# Mutating a nanobody against a DUF4031 domain-containing protein

The target was a DUF4031 domain-containing protein.

Target sequence: MTVYIDPPTWPGHGRMWSHLVSDVSFEELHAFAARIGCPPRAFERDHYDVPEAHYADAVRAGAKEVGSKEIVRRITAAGLRRPKGRPAPSLPASTAPSASV

Starting nanobody, numbered sequentially rather than by an antibody scheme: QVQLQESGGGLVQAGGSLRLSCAASAADFRLYSMGWYRQAPGKERAAAAAADTSGSTYAADSVKGRFTISRDNAKNTVYLQMNSLKPEDTAVYYCAAFHRSDPFMGYWGQGTQVTVSS

Predicted starting complex, target first:
Amino acid sequence: MTVYIDPPTWPGHGRMWSHLVSDVSFEELHAFAARIGCPPRAFERDHYDVPEAHYADAVRAGAKEVGSKEIVRRITAAGLRRPKGRPAPSLPASTAPSASV
Amino acid sequence: QVQLQESGGGLVQAGGSLRLSCAASAADFRLYSMGWYRQAPGKERAAAAAADTSGSTYAADSVKGRFTISRDNAKNTVYLQMNSLKPEDTAVYYCAAFHRSDPFMGYWGQGTQVTVSS
Repeated sequence: MTVYIDPPTWPGHGRMWSHLVSDVSFEELHAFAARIGCPPRAFERDHYDVPEAHYADAVRAGAKEVGSKEIVRRITAAGLRRPKGRPAPSLPASTAPSASV
Repeated sequence: QVQLQESGGGLVQAGGSLRLSCAASAADFRLYSMGWYRQAPGKERAAAAAADTSGSTYAADSVKGRFTISRDNAKNTVYLQMNSLKPEDTAVYYCAAFHRSDPFMGYWGQGTQVTVSS
């Protein structure tokens, strides 16, 4: 299991947030997130947004604490990095959920 | 790509006030969430206060009611008004910026020292 989380330093919506990722697969990431109670809408392209209040739960469940640069390096090397593109790409029938809401 | 310069730190007596400024070199400053982070000797760096792009703010419990973050998008500047300062507020204060489109890549300033004497 190779799930990683960075410190809750990203500000949004009046809260501080961490990013939860896998360097193995999105399937592993989704399974881990479900186990710790992350809602599916918290998923944003290549990571889950985890509020500061739940950071300890993720670590207790086995997420490895790393810095944000390490997260980007690991998921890029694994071919799982999905950076945001241009605003409002036209998507047929589905849209990526905004996990940062 | 974004450069941040903090200013306004210094030595102040307990109960006093300071105002920190962070000037940012960013063409799209209003698309950045901005935060003030502090690191006291022997401790990990922690968020003190932050403002996202929609105007929502965060303040750590230890500073709530005493510190106020504000931003001036026309001047590419974020401020931290620090009132009722305590010796435990002594730390290096860093400004950081996070673009909405790339939240993993934070830009950080060099830091400004705040020292609160009793």

All structures and binding effects here were computed, and however believable, none was measured.

## T57I + S101N + G106A

This variant outperformed the starting design in silico and became the baseline. In the nanobody's CDR3 loop, Ser101 had only grazed the target's Lys84, whereas the longer Asn101 rested against it. Ala106 reached the target's Trp10, where glycine had made no steady contact. In CDR2, Ile57 stayed as peripheral as threonine had been.

The new CDR3 packing may have outweighed a few contacts lost elsewhere, though no single mutation can take the credit.

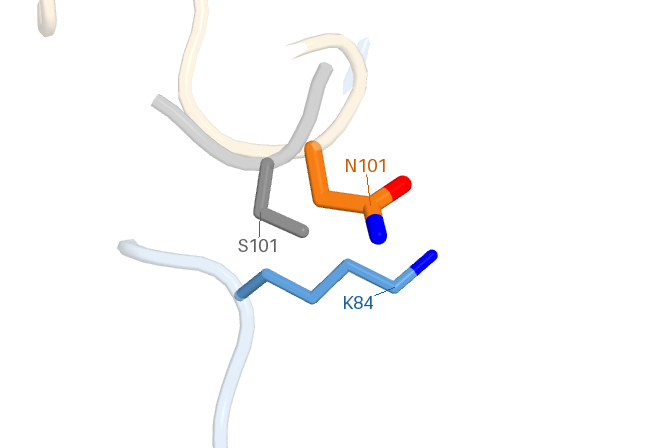
S101N beside the target's Lys84, with the old side chain in gray, the new one in orange and the target in blue. Only one of the repeated predictions is pictured each time, with dashes for its possible hydrogen bonds; the text follows the consensus of the predictions, so the two can differ.

## F104Y

Tyrosine at position 104 outperformed phenylalanine in silico and was carried forward. The nanobody's Phe104 had sat among the target's His19, His47, Ile71, Val72 and Arg81. Tyr104 occupied the same pocket, also touched Asp46 and Ile75, and formed hydrogen bonds to Asp46 and His47.

The pocket has a greasy helical wall and a polar edge. Tyrosine probably suits both, offering a ring to one and a hydroxyl to the other.

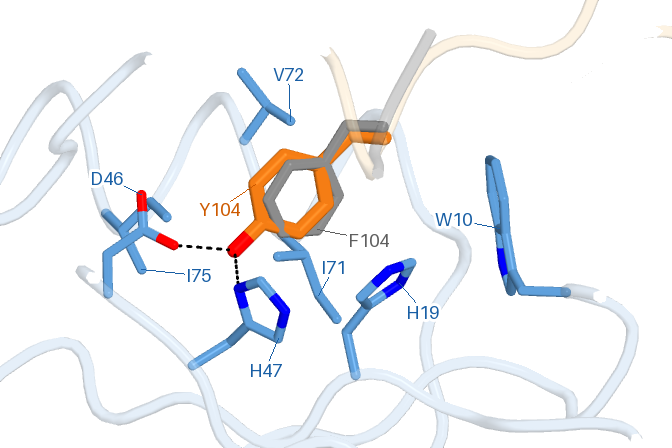
F104Y among the target's His19, Asp46, His47, Ile71, Val72 and Ile75.

## S33V + D52F + P103L

In silico, this combination underperformed the baseline by a wide margin. The nanobody's Ser33, in CDR1, had brushed the target's Pro11, Asp52 had hydrogen-bonded to the backbone of His13, and Pro103 had lain against His19 and His47.

The variant could not be placed reliably on the target, so its contacts are unknown. Phenylalanine cannot supply aspartate's hydrogen bond and needs more room, which is one possible cause.

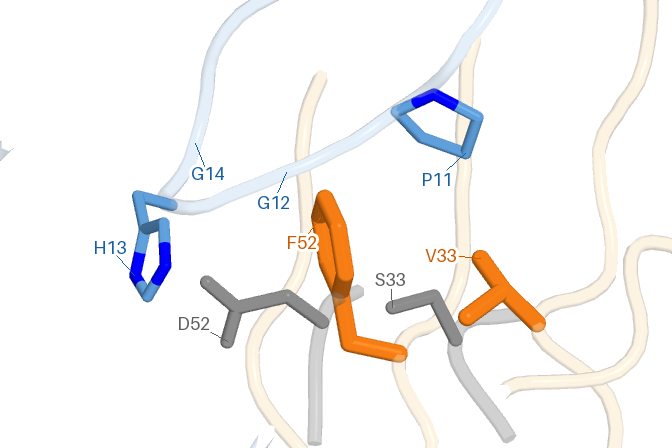
D52F and S33V near the target's Pro11, Gly12, His13 and Gly14.

## F98Q + Y104T

The pair badly underperformed in silico. In the baseline, the nanobody's Phe98 covered the target's Trp10 and Pro11 while Tyr104 filled its pocket. No dependable complex emerged for the variant, but exchanging two aromatic rings for smaller polar groups plausibly removed much of the buried surface.

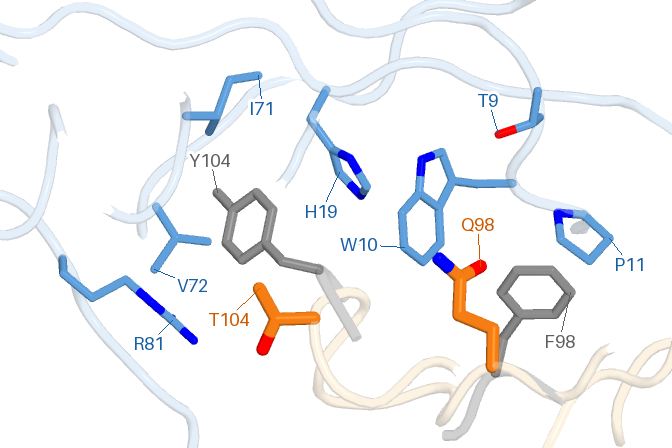
Y104T and F98Q laid onto the baseline's pose, near the target's Trp10, Pro11, His19, Ile71 and Val72.

## S33P + S56T + Y104F

This variant underperformed the baseline in silico. The nanobody's Pro33 and Thr56 behaved much like the serines they replaced, skimming the target's Pro11 and leaning on His13, respectively. Phe104 stayed in the pocket but lost the hydrogen bonds to Asp46 and His47, the likeliest reason for the decline.

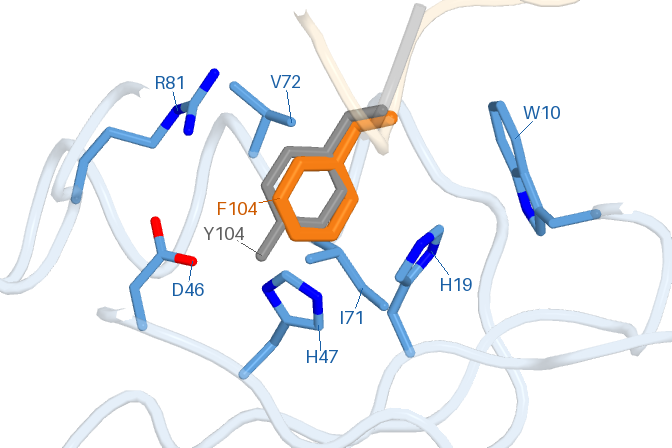
Y104F with the target's Trp10, His19, Asp46 and His47.

## T53S + I57T + Y104F

These three mutations also underperformed in silico. Nanobody position 53 had no steady contact before or after, and position 57 remained at the fringe of the target's Gly14. Phe104 again gave up both hydroxyl hydrogen bonds, along with contact to the target's Ile75. Two setbacks with different companions pointed toward the shared Y104F.

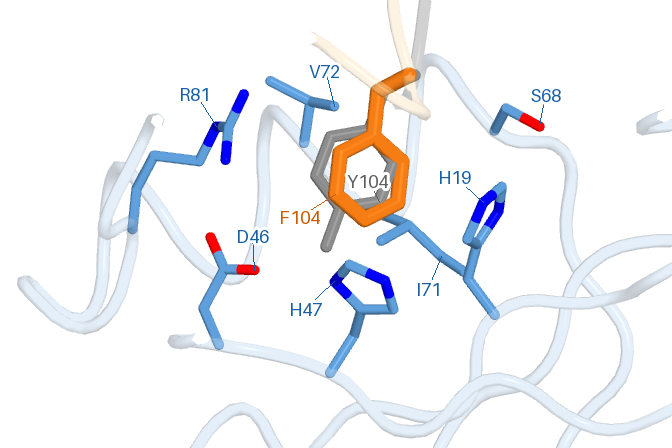
Y104F with the target's Asp46, His47, Ser68, Ile71 and Val72.

## N101D + P103H

Together these mutations outperformed the baseline in silico, and both were kept. The nanobody's Asp101 preserved asparagine's packing against the target's Lys84, adding a salt bridge to it and a backbone hydrogen bond with Arg45. Pro103 had touched the target's His19 and His47, with a backbone hydrogen bond to His19. His103 lay against Trp10 and His19 and hydrogen-bonded to the latter.

The nanobody also shifted, bringing its Tyr104 backbone and Met105 to the target's Ser68, while Ala106 left Trp10. Charge pairing and a larger, polar ring may both have helped, but their effects were not separated.

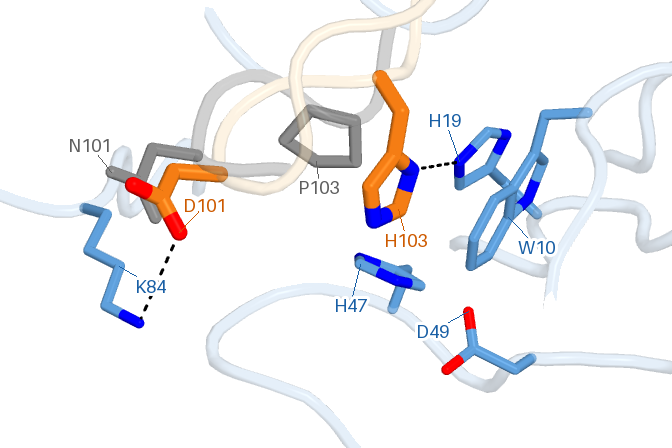
P103H and N101D near the target's Trp10, His19, His47 and Lys84.

## S56T + I57L + Y104Q

Against the new baseline, this variant underperformed heavily in silico. The nanobody's Thr56 and Leu57 reproduced the earlier contacts. Gln104, however, kept only the target's Val72 out of tyrosine's whole network, and as the pose moved, the nanobody's Met105 lost Ser68 and Lys69. Glutamine can form hydrogen bonds, but that apparently could not substitute for a pocket-filling ring.

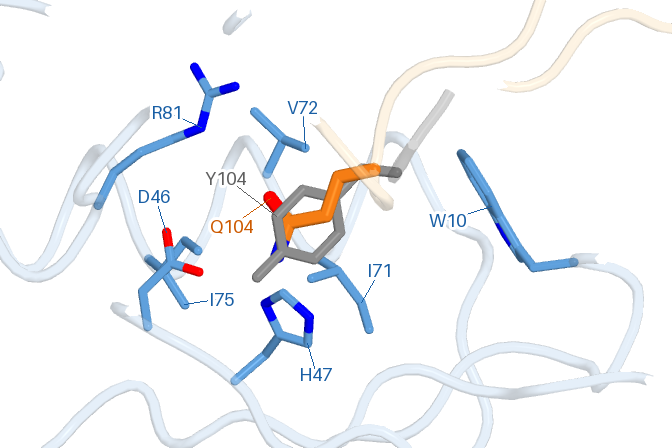
Y104Q amid the target's Asp46, His47, Ile71, Val72 and Ile75.

## S33W + H103M + Y104K

The trio sharply underperformed in silico, and no credible binding pose was found. The nanobody's Ser33 had fitted against the target's Pro11, where tryptophan may be too large. Methionine lacks the polar ring that His103 had presented to the target's His19, and Lys104 would bring a positive charge near Arg81. Any of these could have contributed.

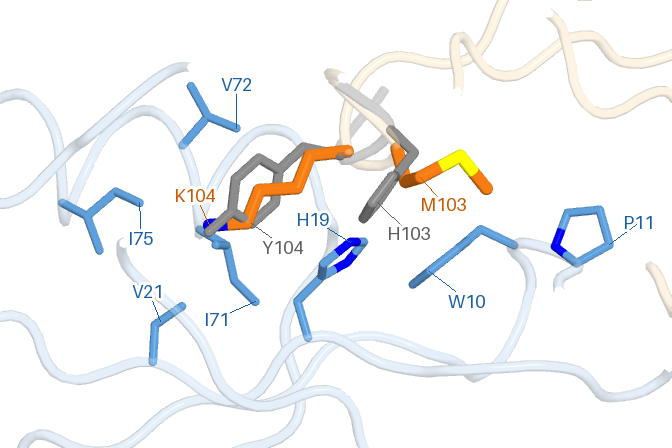
Y104K and H103M superimposed on the baseline's pose, with the target's Trp10, His19, Ile71 and Val72.

## F98I + D101K + Y104S

This variant, too, underperformed severely in silico. It lacked a trustworthy pose, leaving only the old contacts as clues. The nanobody lost both the Phe98 ring, which had spanned the target's Thr9, Trp10 and Pro11, and the Tyr104 ring. Lys101 also put a like charge where aspartate had paired with the target's Lys84.

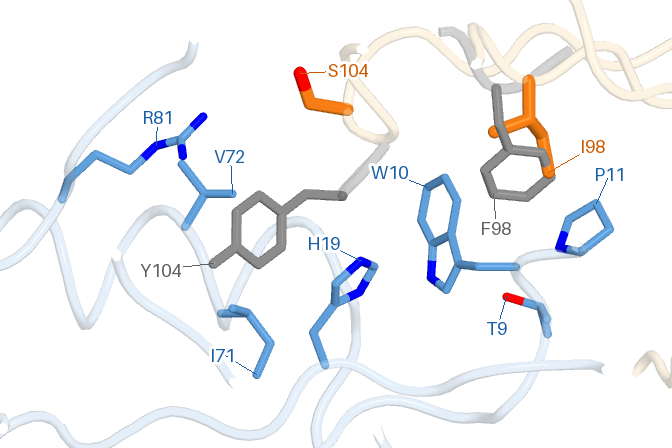
Y104S and F98I near the target's Thr9, Trp10, Pro11, His19 and Val72.

## Y104S

On its own, Y104S was enough to make the nanobody underperform drastically in silico. Of tyrosine's partners on the target, serine reached only Val72. The pose changed, the nanobody's His103 lost its hydrogen bond to His19, and Met105 came away from Ser68 and Lys69. This suggests that Tyr104 was an anchor that also held its neighbours in place.

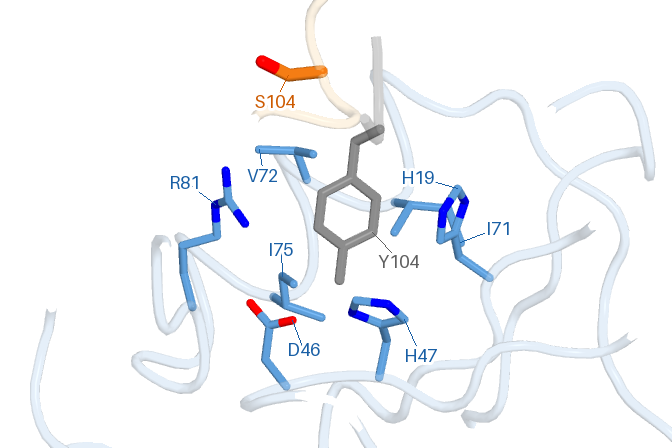
Y104S surrounded by the target's His19, Asp46, His47, Val72 and Arg81.

## S33L + Y104P

In silico, the variant greatly underperformed the baseline. The nanobody's Leu33 still met the target's Pro11. In a shifted pose, Pro104 retained His19, Ile71, Val72 and the backbone bond to Ser68, but lost Asp46, His47, Ile75 and Arg81. A compact ring seemingly served only part of the pocket, and new contacts from the nanobody's His103 did not compensate.

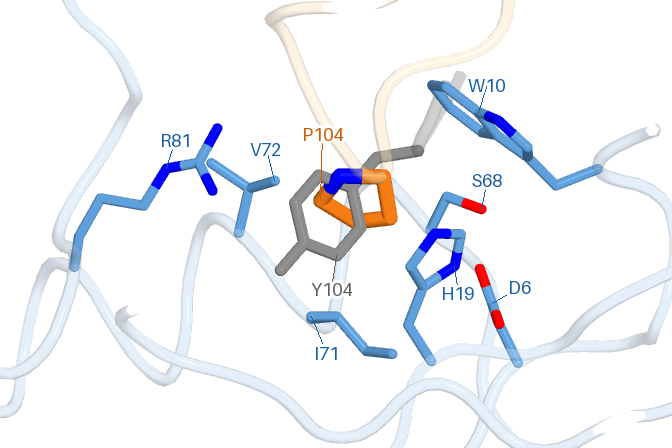
Y104P beside the target's His19, Ser68, Ile71 and Val72.

## I57L + F98L + D101S

This set underperformed in silico by a large margin. The nanobody's Leu57 remained marginal. Leu98 held the target's Trp10 but no longer reached Thr9 or Pro11, and Ser101 touched Lys84 without a salt bridge. The pose moved as well. Keeping Tyr104 was evidently insufficient, perhaps because the broad ring at 98, the charge at 101 or both mattered too.

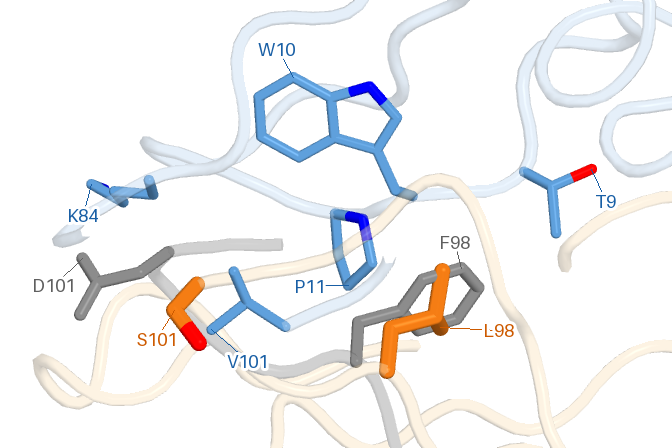
F98L and D101S with the target's Thr9, Trp10, Pro11 and Lys84.

## Y104F

Tested alone, the return to phenylalanine underperformed in silico. The nanobody's Phe104 kept most of the pocket and the backbone bond to the target's Ser68, but lost contact with Asp46 and Ile75 and the hydrogen bond to His47. This isolated the value of the hydroxyl. The penalty was milder than for serine, implying that the ring itself did much of the work.

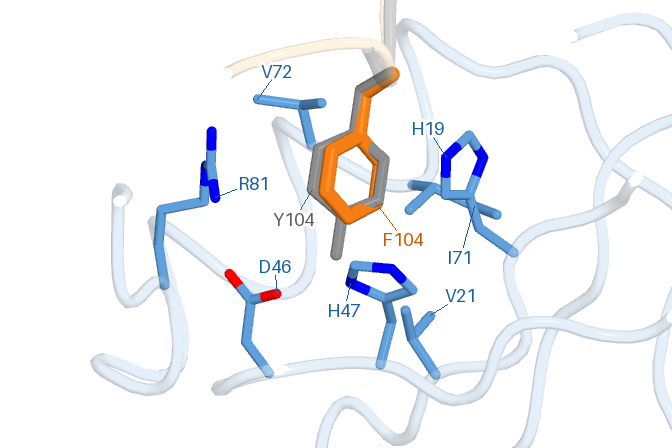
Y104F among the target's His19, Asp46, His47, Ile71, Val72 and Arg81.

## S56A + F98L + D102R

The resulting nanobody strongly underperformed in silico. Its Ala56 still met the target's His13, and Leu98 kept Trp10 and Pro11 but lost Thr9. Asp102 had formed a salt bridge with the target's Arg81, whereas Arg102 found no steady partner in the altered pose. Charge repulsion is a reasonable suspect, although F98L may share the blame.

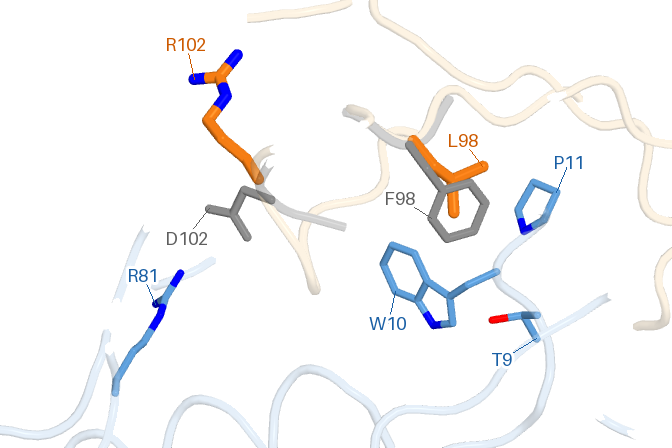
F98L and D102R with the target's Thr9, Trp10, Pro11 and Arg81.

## F98W + D102S

These two mutations underperformed the baseline steeply in silico and yielded no reliable complex. The nanobody's Ser102 lacked the charge that had paired with the target's Arg81. Tryptophan kept position 98 aromatic but may have been too bulky for phenylalanine's place over Thr9, Trp10 and Pro11. The two effects cannot be told apart.

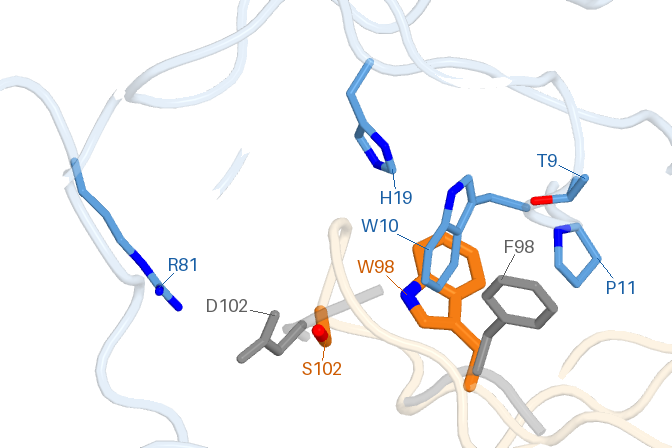
F98W and D102S near the target's Thr9, Trp10, Pro11, His19 and Arg81.

## The final design: T57I + S101D + P103H + F104Y + G106A

The best design was the baseline established by N101D + P103H. It far outperformed the starting nanobody in silico, and its interface was predicted with confidence.

Final sequence: QVQLQESGGGLVQAGGSLRLSCAASAADFRLYSMGWYRQAPGKERAAAAAADTSGSIYAADSVKGRFTISRDNAKNTVYLQMNSLKPEDTAVYYCAAFHRDDHYMAYWGQGTQVTVSS

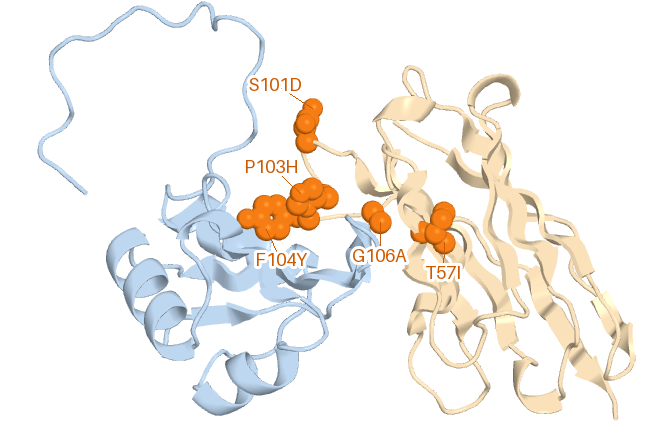
The final complex, with the target in pale blue, the nanobody in pale orange and the side chains that differ from the start as orange spheres.

## What this target wants from a binder

Above all, the predictions favored tyrosine at nanobody position 104, with its ring among the target's His19, Ile71, Val72 and Ile75 and its hydroxyl bonded to Asp46 and His47. Phenylalanine was plainly weaker in these models, and every variant without an aromatic ring there fared far worse.

The other preferences came from combined mutations and are less certain. The predictions favored phenylalanine at 98 over the target's Thr9 to Pro11, histidine at 103 beside Trp10 and His19, and aspartates at 101 and 102 facing Lys84 and Arg81. Outside CDR3, the nanobody's Tyr37 and Asp52 bonded to the target's backbone, Tyr58 covered Gly14 to Met16, and a small Ser33 sat against Pro11.

The modelled results argue against shrinking the rings at 98 and 104, removing or reversing the negative charges at 101 and 102, and, more tentatively, adding bulk at 33, 52 or 98.